The target is azurin.

Target sequence: MKKAITLLFLSTLAAPALADECALVIEGNDAMQYNLKEMSVPATCKEVTVTLNHTGKMPVTAMGHNWALATTADYQAVATAGMSAGADNNYLPKDDPRVLAHTKLVGGGESTSVTFKTDGLAGKDLTFFCSFPGHFAMMKGTFKVG

Starting antibody Fv, numbered sequentially along each chain: VH: EVQLVESGGGLIQPGGSLRLSCAASGFDLKWYQVSWVRQAPGKGLEWVSVIFHAGDTYYADSVKGRFTISRDNSKNTLYLQMSSLRAEDTAVYYCARPDFSALGYWGQGTMVTVSS VL: DIQMTQSPFTLSASVGDRVTITCRASQSIGNGLNWYQQKPGKAPKLLIYAADELQSGVPSRFSGSESGTDFTLTISSLQPEDFATYYCQQSNPANSTFGQGTKVEIK

Predicted structure:
Amino acid sequence: MKKAITLLFLSTLAAPALADECALVIEGNDAMQYNLKEMSVPATCKEVTVTLNHTGKMPVTAMGHNWALATTADYQAVATAGMSAGADNNYLPKDDPRVLAHTKLVGGGESTSVTFKTDGLAGKDLTFFCSFPGHFAMMKGTFKVG
Amino acid sequence: EVQLVESGGGLIQPGGSLRLSCAASGFDLKWYQVSWVRQAPGKGLEWVSVIFHAGDTYYADSVKGRFTISRDNSKNTLYLQMSSLRAEDTAVYYCARPDFSALGYWGQGTMVTVSS
Amino acid sequence: DIQMTQSPFTLSASVGDRVTITCRASQSIGNGLNWYQQKPGKAPKLLIYAADELQSGVPSRFSGSESGTDFTLTISSLQPEDFATYYCQQSNPANSTFGQGTKVEIK
Repeated sequence: MKKAITLLFLSTLAAPALADECALVIEGNDAMQYNLKEMSVPATCKEVTVTLNHTGKMPVTAMGHNWALATTADYQAVATAGMSAGADNNYLPKDDPRVLAHTKLVGGGESTSVTFKTDGLAGKDLTFFCSFPGHFAMMKGTFKVG
Repeated sequence: EVQLVESGGGLIQPGGSLRLSCAASGFDLKWYQVSWVRQAPGKGLEWVSVIFHAGDTYYADSVKGRFTISRDNSKNTLYLQMSSLRAEDTAVYYCARPDFSALGYWGQGTMVTVSS
Repeated sequence: DIQMTQSPFTLSASVGDRVTITCRASQSIGNGLNWYQQKPGKAPKLLIYAADELQSGVPSRFSGSESGTDFTLTISSLQPEDFATYYCQQSNPANSTFGQGTKVEIK
């Protein structure tokens, strides 16, 4: 009589990898376009990470992109003031409280990230934009916390 | 007030050279990407060249190798050096500056006539 | 290069008419299209940027729209001062291209 050894395979159900709801990716290209017009995170996000990928080939000096966040009421004034602030300040007014978050400037094939806290941002009317001179007219969108 | 004033146009023979100037006032040229746009008599607008605020330059294929855009920030002046001129280069030449992403400020233009 | 095909080339209209001018891009340009007005002997004047954004000081009878690679300038009720030539432009600053133009003439 051969004893059948029943091996109980404990299949550990691997939980599917959860997407990080608080980490967002956006692209900017050589046509002066973001790939997104809207970005959002749940109100449960205490911090947000935004990664900007420049999918183009043009240099930062001609087609530089960043990702900057302001209230919708302020973003145009911030972008306009940023023109004279220069590339060393990422075309953003230095130490300006209207700049809620920003990445550095990047050129084609480069990537950059910013992590910022959502304190006081839930329910606010926010705009993300590229502050490279003239880009905010085409490179902008709405940002929501909640 | 923002102003752009072109000068240096005139009559030139084919194969000749000419330098156009664009005097800017009411803003600092160094902070803007500034363009040349031309219009042949009775024809449409044609983009010619741009210089970016950091100095990178780009050209339409029709003028590449023959035209050079440059600027002198101390004089607040944009230039277009044209060489090996052809009859099809006959046009009014405008300089233009962006207002946001579009050309919101234009000069009055200067006429270049290439004729034998 | 991105080709901008503008139509019609010439349009006859009366004061009060609704006028529609179209521009087609040879490939996707997003909302990167501008509209200009030019009167004889004058420099072009910017009307609309980013496909549908009205430039400051431009009357509200002008509007822009987009569908895919097709772009439209509309004048809702033509005025005497609107008889001019209109140009679209794709707005890539390093390799911009204009449409051929549409001349709006009095009928």

Nothing here is measured at the bench: every structure and every effect is a computed prediction.

Mutant heavy Q33W, heavy F100N, light N31D | predicted affinity: up. Light D31 gains a hydrogen bond to target Q33 and a salt bridge to target K37. Heavy W33 only grazes target P133 and G134, while heavy N100 keeps target A137 but gives up F136. The new charge pair is a plausible contributor, though no replacement is isolated. All three carry forward into the reference, the best design so far.

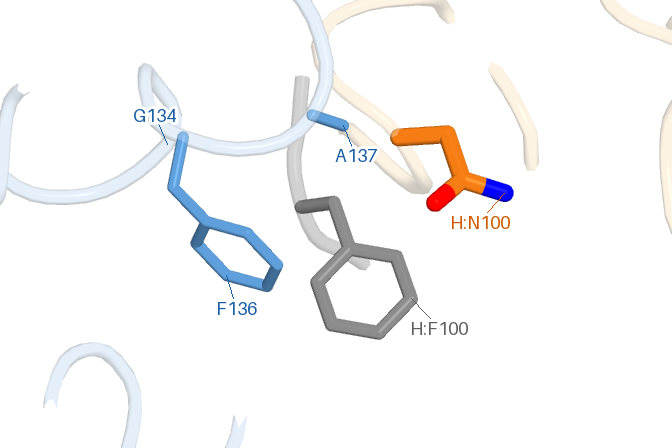
Heavy F100N beside target G134, F136 and A137, with the old side chain gray, the new one orange and target residues blue. Only one of the repeated predictions is pictured each time, with dashes for its possible hydrogen bonds; some don't hold up in repeat predictions, and the text doesn't count them.

Relative to the reference, light G32N is predicted to strongly disfavor complex formation. The asparagine, in CDR-L1, presses against target A31 and Q33, but light A50 and S91 lose target M138, and light S91 loses its hydrogen bond to the target A31 backbone. Glycine probably leaves room for these neighbors to approach.

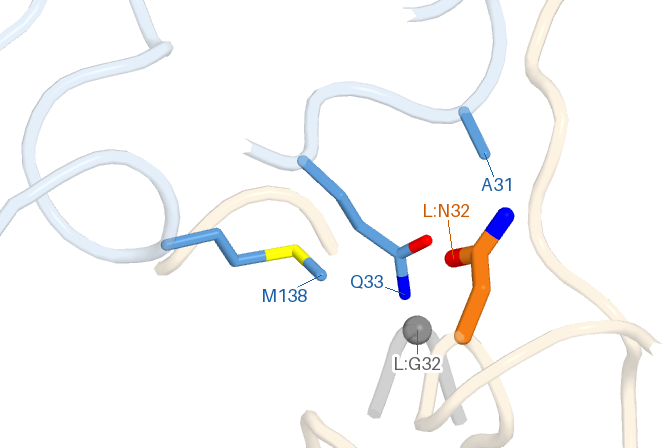
Light G32N with target A31, Q33 and M138.

With light G30E, N34K and A50T introduced, predicted affinity falls. Light E30 and K34 only brush the target, and light T50 covers target M138 as alanine does. Light P93 picks up target M63, but two new charges without salt bridges may outweigh that gain.

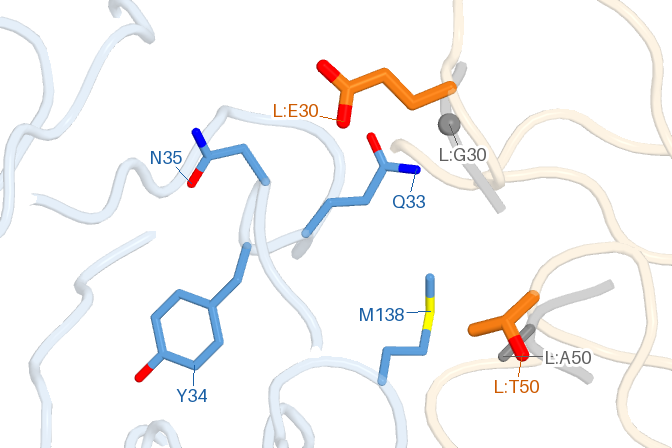
Light G30E and A50T near target Q33, Y34, N35 and M138.

Heavy D56N with light G30E on the target: a large predicted impairment. In the reference, heavy D56 of CDR-H2 hydrogen-bonds to target T61 and rests against T61 and A62. The mutant cannot be placed reliably, so contacts cannot say which replacement is responsible.

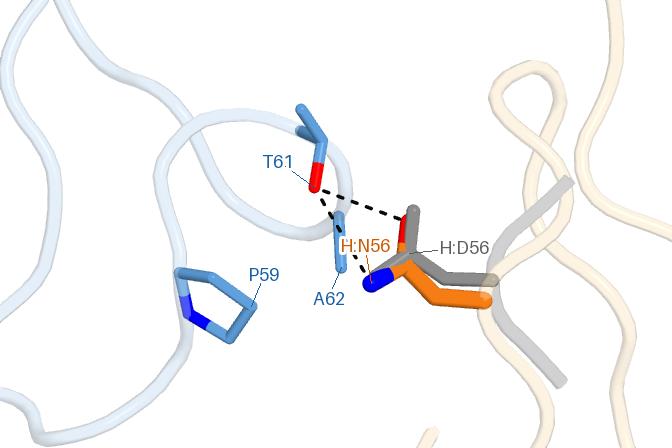
Heavy D56N with target P59, T61 and A62.

Mutant heavy Y32M, heavy W33Y, light D31Y | predicted affinity: about flat. Light Y31 trades the salt bridge for packing against target Q33, K37 and M138, plus backbone hydrogen bonds. Meanwhile heavy M32 lets go of target M83, and light S91 loses target A31 and M138. Gains and losses may cancel, and the reference stands.

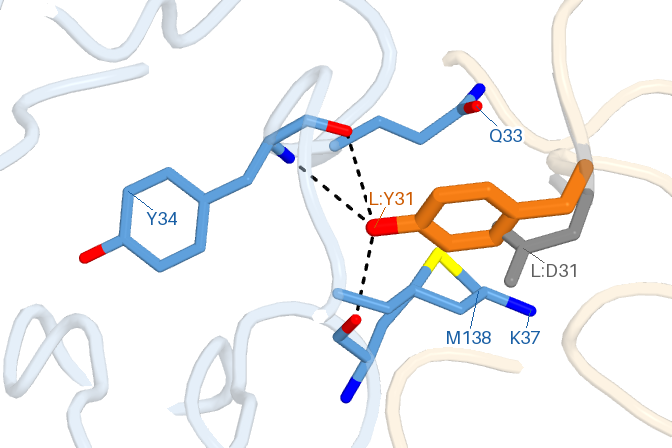
Light D31Y among target Q33, Y34, K37 and M138.

Against the reference, light P93V is expected to disfavor the complex sharply. The proline, in CDR-L3, lies against target M32, and the mutant has no dependable binding geometry. Since valine is also nonpolar, the ring's shape or its restraint on the loop may be what matters.

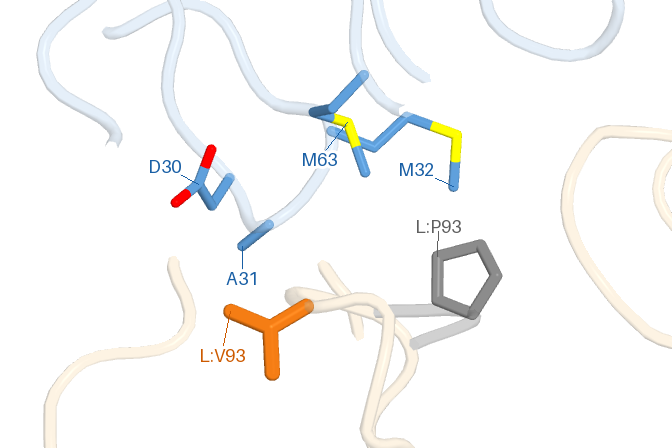
Light P93V laid onto the earlier design's pose, with target D30, A31, M32 and M63.

With light G30L in place, modelled affinity rises. Leucine settles against target Q33, which glycine hardly reaches. Light N92 and P93 gain target A31 and M63 respectively, although light S91 loses its hydrogen bond. This CDR-L1 site seems to have space that an uncharged side chain can usefully fill. Light L30 joins the reference.

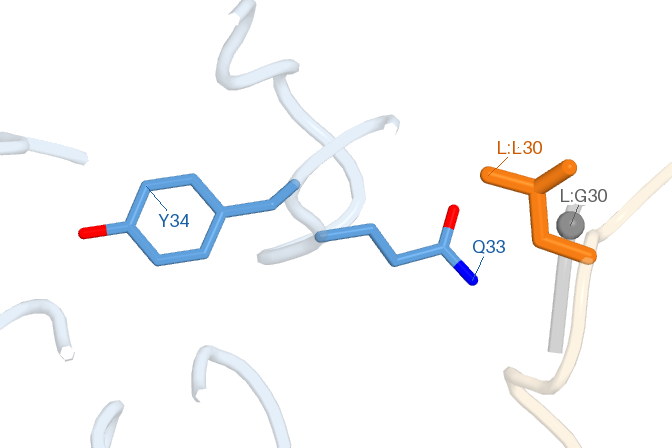
Light G30L beside target Q33 and Y34.

Heavy N100M with S101L on the target: a large computed impairment. In CDR-H3, heavy M100 retains target A137, and heavy L101 meets target M32, A137 and M138, but serine's hydrogen bond to the target G134 backbone disappears. Heavy W33, light D31 and light S91 also lose packing, which suggests that the added bulk unseats other residues.

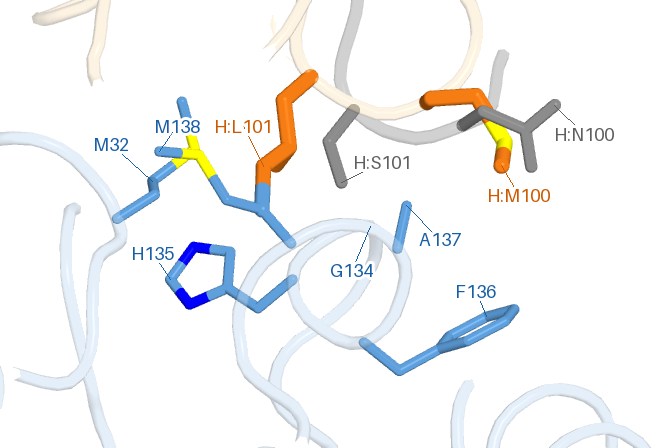
Heavy N100M and S101L with target M32 and G134 through M138.

Mutant heavy F52L | predicted affinity: far down. The phenylalanine in CDR-H2 spans target M58 and A62, and with leucine no trustworthy pose emerges. A broad aromatic face probably covers this nonpolar patch better than a smaller, branched side chain.

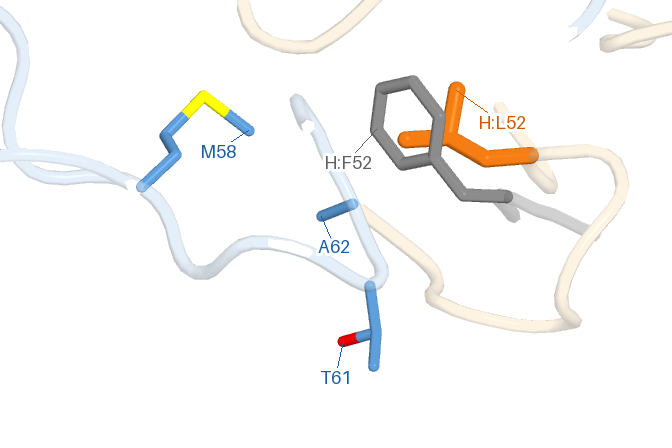
Heavy F52L near target M58, T61 and A62.

Relative to the reference, heavy S101D with light S91G is predicted to disfavor binding. Heavy D101 hydrogen-bonds to the target backbone at A137 and M138 instead of G134. Light G91 loses target M138, and heavy W33 loses target G134. The new bonds may not repay the lost packing and the cost of placing a charge between methionines.

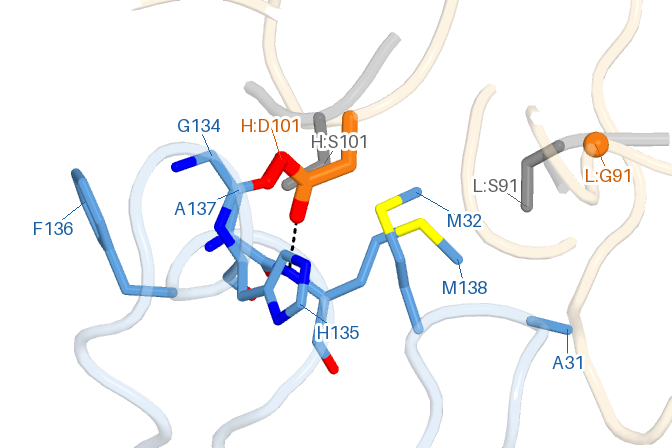
Heavy S101D and light S91G with target A31, M32 and G134 through M138.

With heavy W33H and light I29L introduced, computed affinity falls. Histidine keeps target M32 but not G134, and light L29 lacks the backbone hydrogen bond to target Q33. The pose shifts, adding contacts at target P133 and M138 while breaking the bond from heavy S101 to target G134. Either replacement could drive the movement.

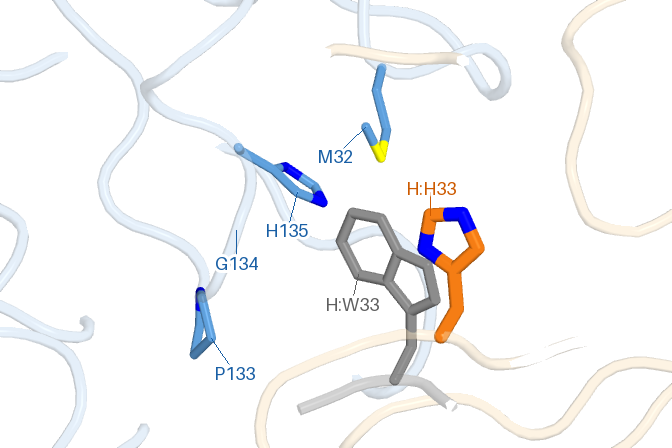
Heavy W33H beside target M32, P133, G134 and H135.

Light A94I on the target: a severe predicted impairment. Both side chains sit against target M58, so the contacts do not explain the drop. This CDR-L3 site may simply lack room for isoleucine.

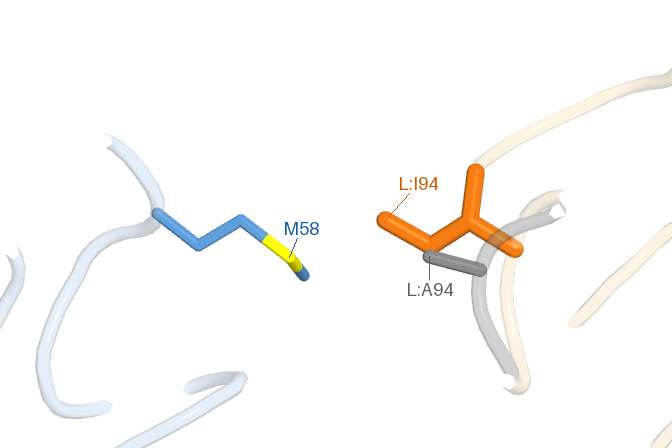
Light A94I with target M58.

Mutant heavy S101G | predicted affinity: up. Glycine gives up serine's hydrogen bond and only skims target M32, G134 and M138, and heavy Y32 loses its packing on target M83. However, light L30 now reaches target N35, and light S91 regains its bond to the target A31 backbone. Removing the side chain may let the light chain seat better. Heavy G101 enters the reference.

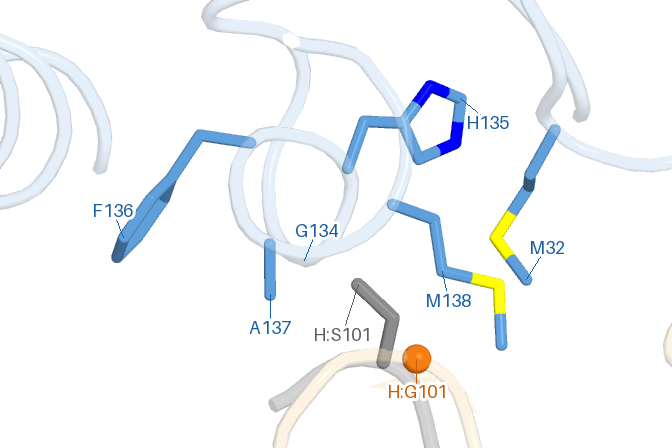
Heavy S101G near target M32 and G134 through M138.

Compared with the reference, heavy D56T with light S91T is expected to disfavor the complex. Heavy T56 keeps target A62 but loses T61, hydrogen bond included. Light T91 keeps target M138 but no longer bonds to the target A31 backbone. Threonine can form hydrogen bonds, yet its geometry seems unsuited to these two.

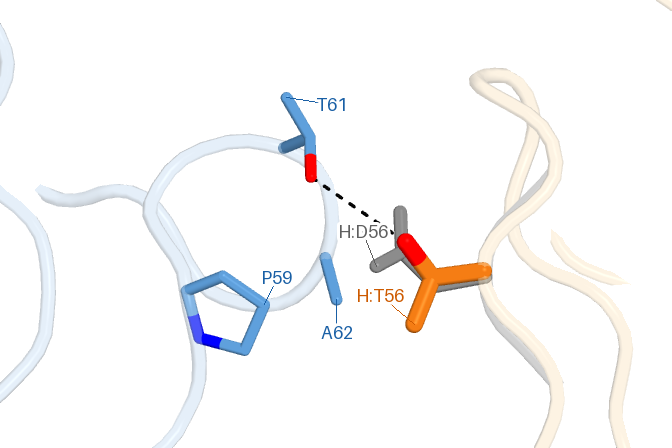
Heavy D56T with target P59, T61 and A62.

With light P93N introduced, predicted affinity falls steeply. Proline nestles against target M32 and M63, whereas asparagine just grazes M32, and light L30, Y49 and S91 each lose a contact. Polar and nonpolar substitutes both fare badly here, pointing to proline's shape or rigidity.

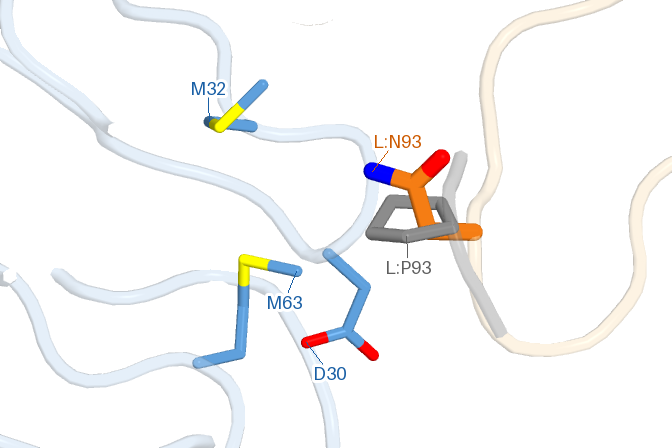
Light P93N beside target D30, M32 and M63.

Light L30Y with D31N on the target: a predicted improvement. Tyrosine keeps target Q33 and N35, extends to N29 and hydrogen-bonds to E27, as suits a ring with a polar tip. Light N31 exchanges the salt bridge for a backbone hydrogen bond to target Q33, while light D52 takes over target K37, perhaps making light D31 dispensable. The two replacements enter the reference together.

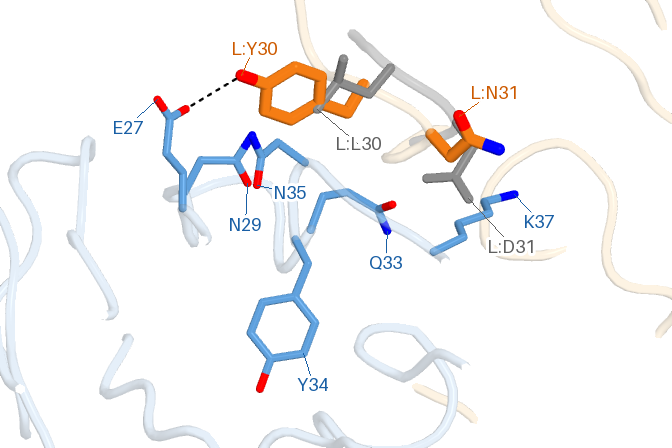
Light L30Y and D31N with target E27, N29, Q33, Y34, N35 and K37.

Mutant heavy Y32D, heavy G101T, light I29E | predicted affinity: far down. Neither new carboxylate holds a target contact. Heavy T101 presses on target M32 and M138, while heavy N100 moves from target A137 to M138 and heavy H53 loses target F132. Crowding at heavy 101 would fit the earlier mutants, though the charges may share the blame.

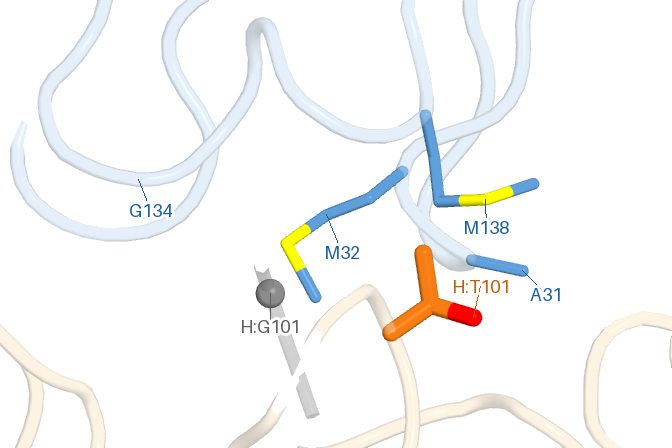
Heavy G101T near target A31, M32, G134 and M138.

The best design overall carries heavy Q33W, F100N and S101G and light G30Y, with light 31 back at its original asparagine. Its predicted binding is far better than that of the start, and its interface is modelled with confidence.

Final sequence: VH: EVQLVESGGGLIQPGGSLRLSCAASGFDLKWYWVSWVRQAPGKGLEWVSVIFHAGDTYYADSVKGRFTISRDNSKNTLYLQMSSLRAEDTAVYYCARPDNGALGYWGQGTMVTVSS VL: DIQMTQSPFTLSASVGDRVTITCRASQSIYNGLNWYQQKPGKAPKLLIYAADELQSGVPSRFSGSESGTDFTLTISSLQPEDFATYYCQQSNPANSTFGQGTKVEIK

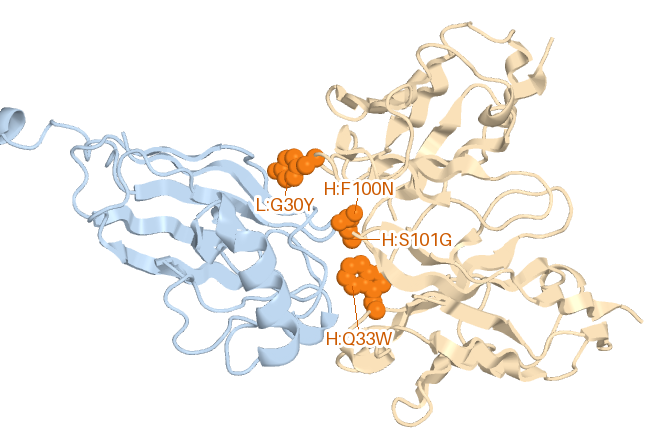
The final complex, with the target pale blue, the binder pale orange and side chains that differ from the start as orange spheres.

The predictions favor a binder that fits closely around azurin's methionine-rich surface and makes polar contacts nearby. Single replacements give the clearest preferences: aromatic heavy F52 over target M58 and A62, rigid light P93 on target M32, small light A94 on target M58, and glycine at heavy 101 and light 32. Light 30 rewards a large uncharged side chain along target Q33 and N35, with tyrosine also reaching E27.

Combined replacements support, less firmly, heavy W33 over target M32 and G134, heavy N100 at target A137, and hydrogen bonds from heavy D56 to target T61 and from light S91 to the target A31 backbone. Light D52 and E53 pair with target K37 and K140, and heavy H53 bonds to target Y91, though these three binder positions are untested. The predictions argue against added bulk at the small sites, loss of the proline or phenylalanine ring, and new charges without a counter-charge. Extra contacts at one residue appear to count for little when its neighbors lose theirs.